# Substitutions in an antibody Fv against Veg protein

The target is Veg protein from Bacillota: MGDNNILKQIKSDLDSFVGQEVKLKANQGRRKIIERQGVLESTYPKVFVVKVEGNQTPRRMSYSYADVLTETVEIEIKKNQMKIGCITV

The starting Fv, numbered sequentially along each chain, is: VH: QVQLVQSGAEVKKPGASVKVSCKGSGYTSTNPFSHWVRQAPGQRLEWIGEIILNVGAAKYNQKFKGRVTLTVDISASTAYMELSSLRSEDTAVYYCAREMILEKGDAIAIWGQGTLVTVSS VL: DVVMTQSPLSLPVTPGEPASISCRSSQSLDDGFFPSYLNWYLQKPGQSPQLLIYGASNRASGVPDRFSGSGSGTDFTLKISRVEAEDVGVYYCMQDRYFPYTFGQGTKVEIK

All structures and effects described here come from computation rather than experiment.

## Heavy-chain F33L + light-chain F33V

Heavy-chain F33L + light-chain F33V appears to impair predicted binding severely. In the starting design, which is the first template, heavy-chain Phe33 in CDR-H1 rests on target Val49 and Arg60, while light-chain Phe33 in CDR-L1 covers target Glu21, Gln37, Gly38 and Val39. With both rings replaced, the Fv cannot be placed reliably. Smaller aliphatic side chains probably cover these strands less well, though neither substitution can be blamed alone.

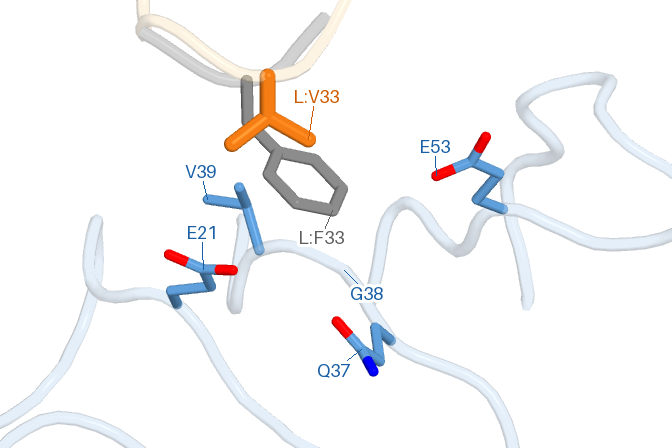
Light-chain F33V overlaid on the template's pose, with the old side chain gray, the new one orange and target Glu21, Gln37, Gly38, Val39 and Glu53 blue. In every panel, a dashed line is a polar contact in that particular model; the text goes by what most predictions agree on, which may be fewer bonds.

## Heavy-chain K104R + light-chain Y37P

Honestly, the heavy-chain K104R + light-chain Y37P mutant looks like a step backward in the predictions. Lysine and arginine at heavy-chain 104 both only graze target Thr57 and Pro58. Light-chain Tyr37 lies against target Lys51, which proline hardly reaches, and light-chain Phe34 loses target Val39. The proline is the likelier cause, but it is not tested alone.

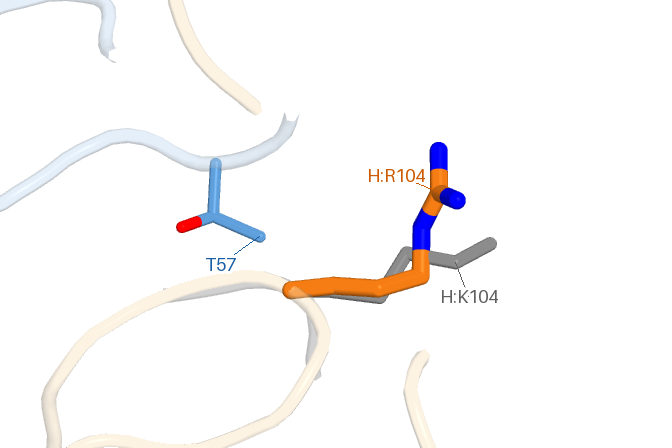
Heavy-chain K104R beside target Thr57.

## Heavy-chain D106V + light-chain F34G

The predicted effect of heavy-chain D106V + light-chain F34G on binding, judged against the template, is a large reduction. Heavy-chain Asp106 in CDR-H3 forms a salt bridge with target Arg59 and a hydrogen bond to the backbone of target Arg60. Light-chain Phe34 touches target Gly38, Val39, Lys51, Val52, Glu53 and Pro58. Valine cannot supply those polar bonds, glycine has no side chain to pack, and no dependable complex emerges.

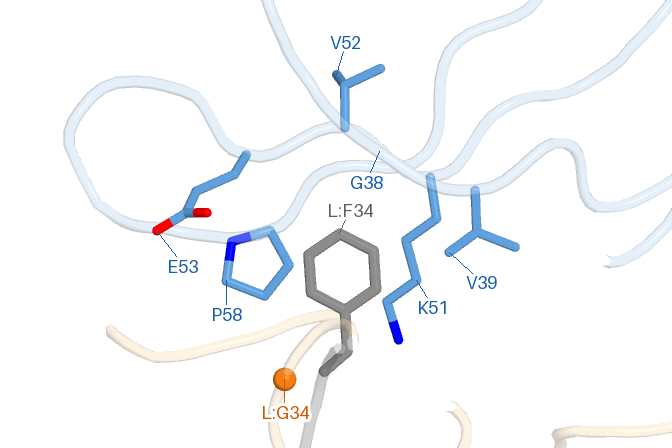
Light-chain F34G overlaid on the template's pose, among target Gly38, Val39, Lys51, Val52, Glu53 and Pro58.

## Light-chain F34I

Modelling of light-chain F34I against the target places it far below the template. Isoleucine still reaches target Lys51 and Pro58 but gives up Gly38, Val39, Val52 and Glu53. A flat ring can lie close over a glycine in a strand, and a shorter, branched side chain seems a poor replacement even though it is hydrophobic.

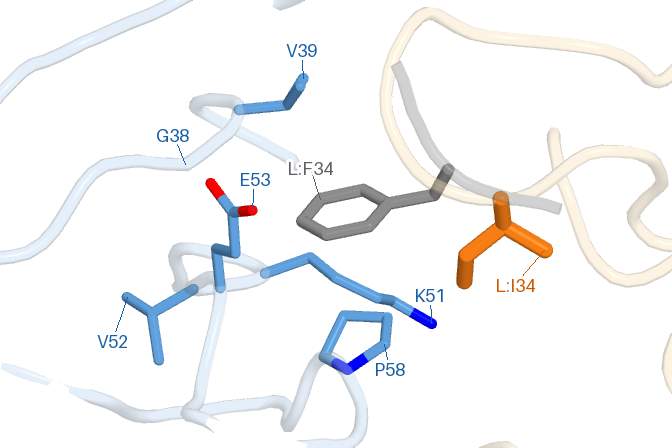
Light-chain F34I with target Gly38, Val39, Lys51, Val52, Glu53 and Pro58.

## Heavy-chain K59L

Owing to heavy-chain K59L, the complex is predicted to weaken. This CDR-H2 lysine lies along target Tyr44 and hydrogen-bonds to the backbone of target Thr43. Leucine preserves the packing but cannot donate the hydrogen bond, which probably explains the loss.

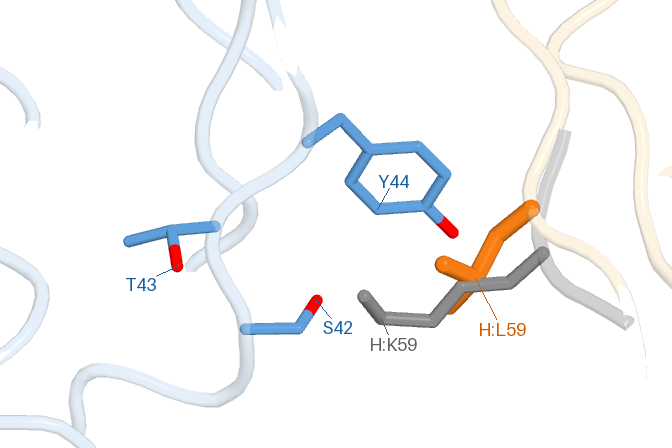
Heavy-chain K59L next to target Ser42, Thr43 and Tyr44.

## Heavy-chain F33W + E103A

Relative to the template, heavy-chain F33W + E103A makes the modelled interaction weaker. Tryptophan meets target Val49 and Arg60 as phenylalanine does, and alanine drops the glutamate's marginal contact with target Thr57 and Arg59. Elsewhere, hydrogen bonds to the backbone of target Thr43 and Arg60 disappear, although one to Arg59 forms, and heavy-chain Glu50 approaches the like charge of target Glu41. The larger ring may shift the fit, but its effect is not isolated.

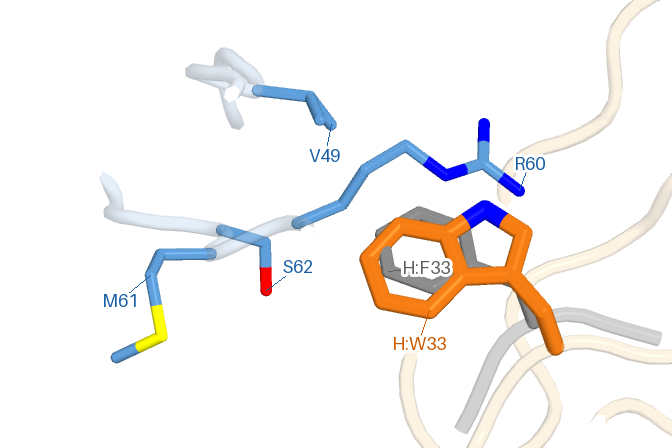
Heavy-chain F33W with target Val49, Arg60, Met61 and Ser62.

## Light-chain Y37E

Light-chain Y37E appears to impair predicted binding. Glutamate keeps the tyrosine's contact with target Lys51 and adds a salt bridge to it, but it also sits near target Glu41. Repulsion between the acids, together with loss of the ring, plausibly outweighs the new ion pair.

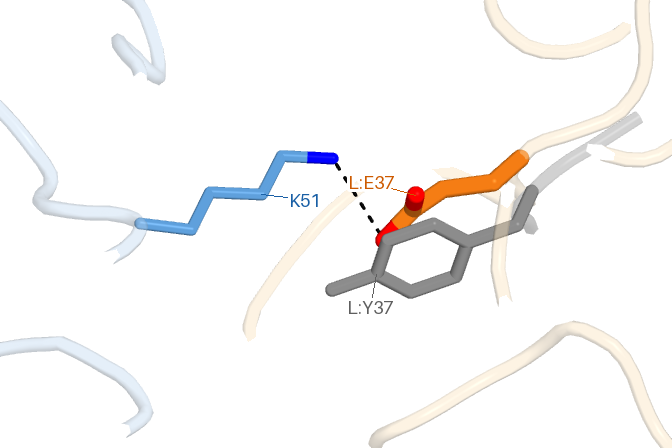
Light-chain Y37E beside target Lys51.

## Heavy-chain F33W + K59W

The heavy-chain F33W + K59W mutant looks like a long step backward, with no trustworthy predicted complex. One tryptophan enlarges the ring facing target Val49 and Arg60. The other replaces the lysine that bonds to target Thr43 and may crowd target Tyr44, though the two effects cannot be separated.

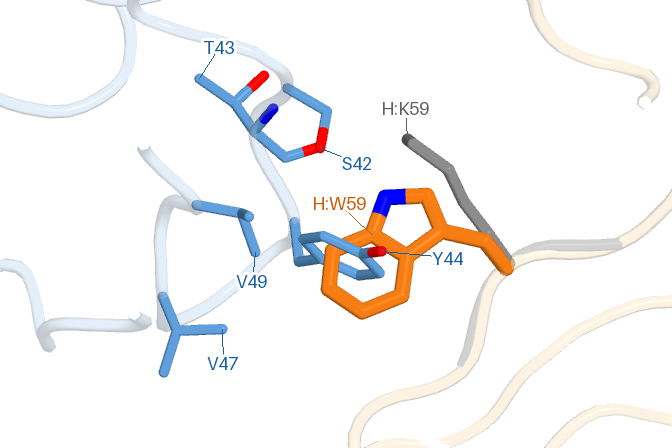
Heavy-chain K59W overlaid on the template's pose, near target Ser42, Thr43, Tyr44, Val47 and Val49.

## Light-chain Y37S + Y101L

The effect of light-chain Y37S + Y101L on computed binding, judged against the template, is a steep reduction. Serine hydrogen-bonds to target Lys51 instead of packing against it, and light-chain Phe34 again loses target Val39. In CDR-L3, leucine gives up the faint contact of light-chain Tyr101 with target Glu41 and Arg60. Either tyrosine could matter.

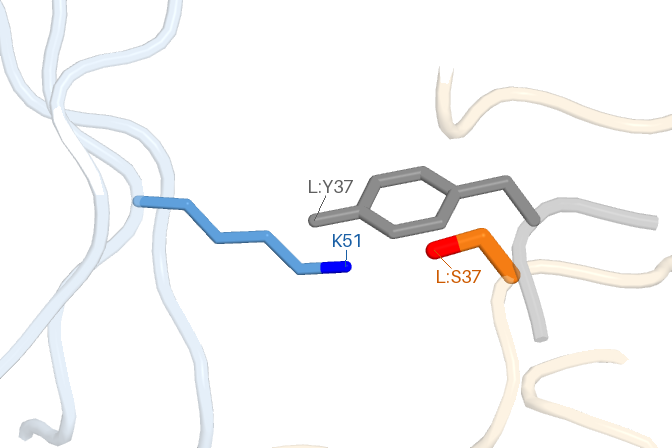
Light-chain Y37S beside target Lys51.

## Heavy-chain M100A + light-chain D31L

Modelling of heavy-chain M100A + light-chain D31L places it above the template. Neither residue at heavy-chain 100 holds a lasting target contact. Light-chain Asp31 only brushes target Val39, whereas leucine settles on Gly19 and Val39. Light-chain Tyr37 gains a hydrogen bond to target Glu41, while light-chain Phe33 leaves target Glu21, Gly38 and Val39. Leucine plausibly suits this nonpolar patch, but is not tested alone. Both substitutions enter the template.

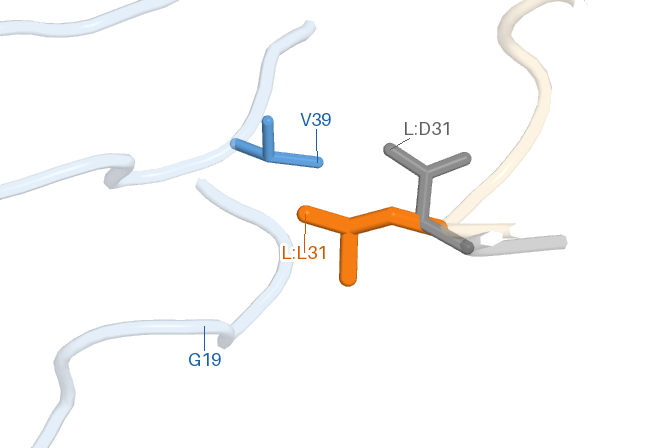
Light-chain D31L with target Gly19 and Val39.

## Heavy-chain E50F

Owing to heavy-chain E50F, the complex is predicted to weaken sharply, and its arrangement becomes uncertain. The CDR-H2 glutamate hydrogen-bonds to target Tyr44 and pairs with the charge of target Arg60. Phenylalanine can do neither, and probably adds unwelcome bulk.

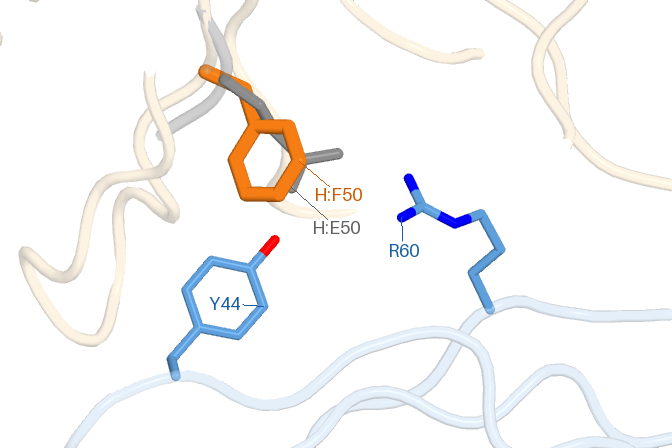
Heavy-chain E50F overlaid on the template's pose, near target Tyr44 and Arg60.

## Heavy-chain S34L + I101V

Relative to the template, heavy-chain S34L + I101V makes the predicted interaction weaker. Heavy-chain Ile101 leans on target Arg59, which the shorter valine scarcely reaches. That may explain the loss, although heavy-chain 34, without a persistent target contact in either form, could act indirectly.

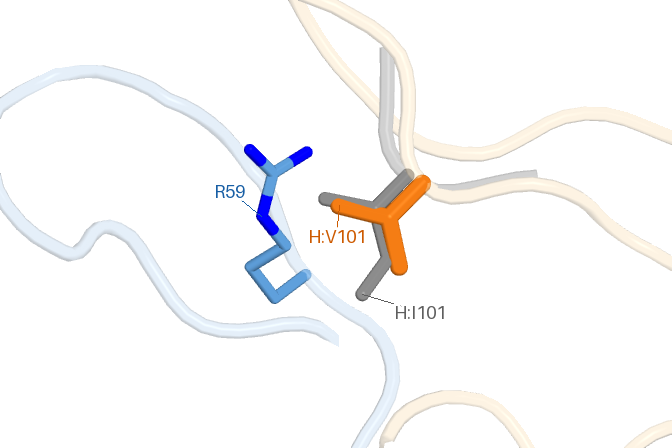
Heavy-chain I101V beside target Arg59.

## Heavy-chain A58L

Heavy-chain A58L appears to improve predicted binding, and it joins the template. Both alanine and leucine at this CDR-H2 position merely skim target Tyr44, so local contacts do not explain the gain. Elsewhere, light-chain Tyr37 now also rests against target Glu41.

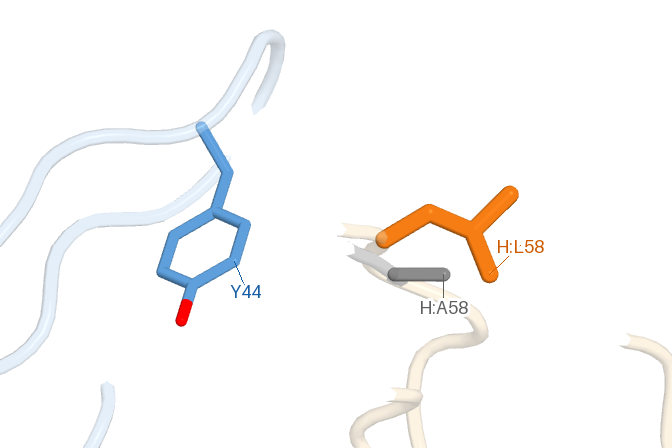
Heavy-chain A58L beside target Tyr44.

## Heavy-chain N31S + D106P

Honestly, the heavy-chain N31S + D106P mutant looks like an improvement in the predictions. Heavy-chain 31 makes no regular target contact before or after. Proline trades the aspartate's polar bonds to target Arg59 and Arg60 for packing against Lys51, Pro58 and Arg60. Heavy-chain Leu102 and Gly105 lose their backbone hydrogen bonds to target Arg59, and light-chain Tyr37 leaves target Lys51, but light-chain Phe33 regains target Glu21 and Gly38. Proline may hold CDR-H3 in a better-fitting shape, though its contribution is not isolated. Both substitutions are carried forward.

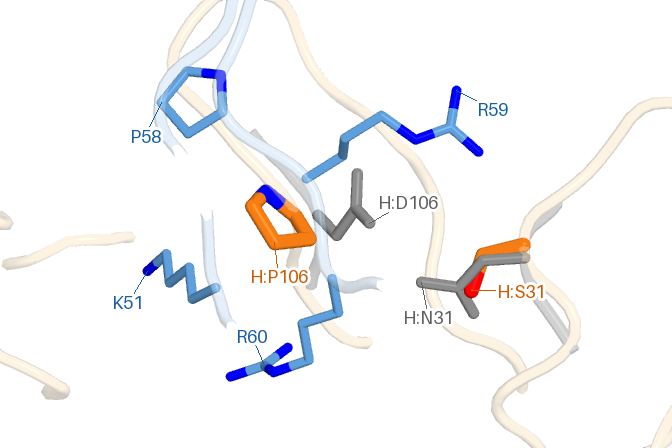
Heavy-chain N31S + D106P with target Lys51, Pro58, Arg59 and Arg60.

## Light-chain F34V

The predicted effect of light-chain F34V on binding, judged against the template, is a reduction. Valine retains target Val39 and Lys51 but loses Gly38, Val52, Glu53 and Pro58. Light-chain Tyr37 returns to target Lys51 without making up the difference. Like isoleucine, valine seems too small to span the patch.

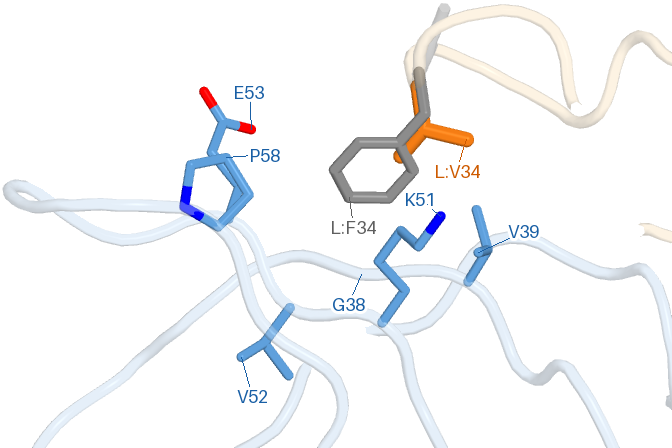
Light-chain F34V with target Gly38, Val39, Lys51, Val52, Glu53 and Pro58.

## Heavy-chain A57Y

Modelling of heavy-chain A57Y places it far below the template, with no convincing bound position. The alanine's methyl group sits against target Tyr44, and there is probably no room for a ring.

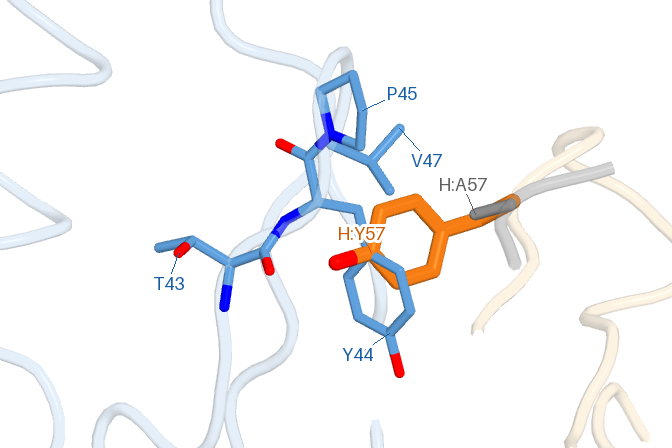
Heavy-chain A57Y overlaid on the template's pose, near target Thr43, Tyr44, Pro45 and Val47.

## Heavy-chain N31S + A58L + M100A + D106P + light-chain D31L

The best design carries these substitutions and is predicted to bind far better than the start, with a confidently modelled interface.

Its sequence is: VH: QVQLVQSGAEVKKPGASVKVSCKGSGYTSTSPFSHWVRQAPGQRLEWIGEIILNVGALKYNQKFKGRVTLTVDISASTAYMELSSLRSEDTAVYYCAREAILEKGPAIAIWGQGTLVTVSS VL: DVVMTQSPLSLPVTPGEPASISCRSSQSLDLGFFPSYLNWYLQKPGQSPQLLIYGASNRASGVPDRFSGSGSGTDFTLKISRVEAEDVGVYYCMQDRYFPYTFGQGTKVEIK

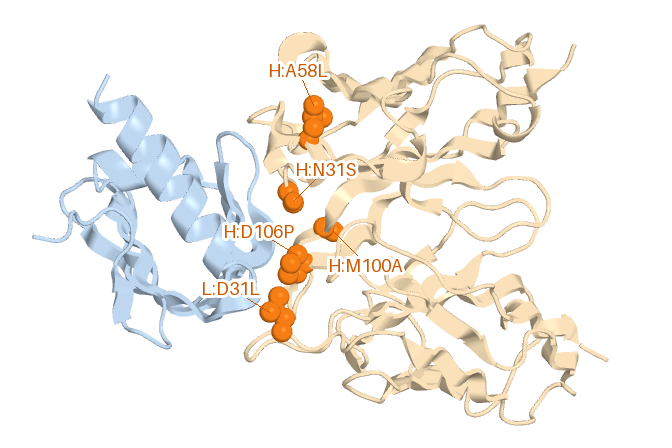
The final complex, with the target pale blue, the Fv pale orange and the substituted side chains as orange spheres.

The predictions favor broad aromatic cover from CDR-L1. Light-chain Phe34 spans the target surface around Gly38, Lys51 and Pro58, with light-chain Phe33 alongside, light-chain Leu31 on target Gly19 and Val39, and light-chain Tyr37 bonded to target Glu41. Around target Tyr44, they favor hydrogen bonds from heavy-chain Glu50 and Lys59, with heavy-chain Ile52 and a small Ala57 packed close.

Target Arg60 is met by heavy-chain Phe33 and Pro106, and by the charges of heavy-chain Glu99 and light-chain Asp96. The CDR-H3 backbone bonds to target Thr57, and a salt bridge to target Arg59 seems dispensable. The predictions disfavor shrinking the contacting aromatics, placing an acid near target Glu41, and putting bulky rings at heavy-chain 50, 57 or, less certainly, 59.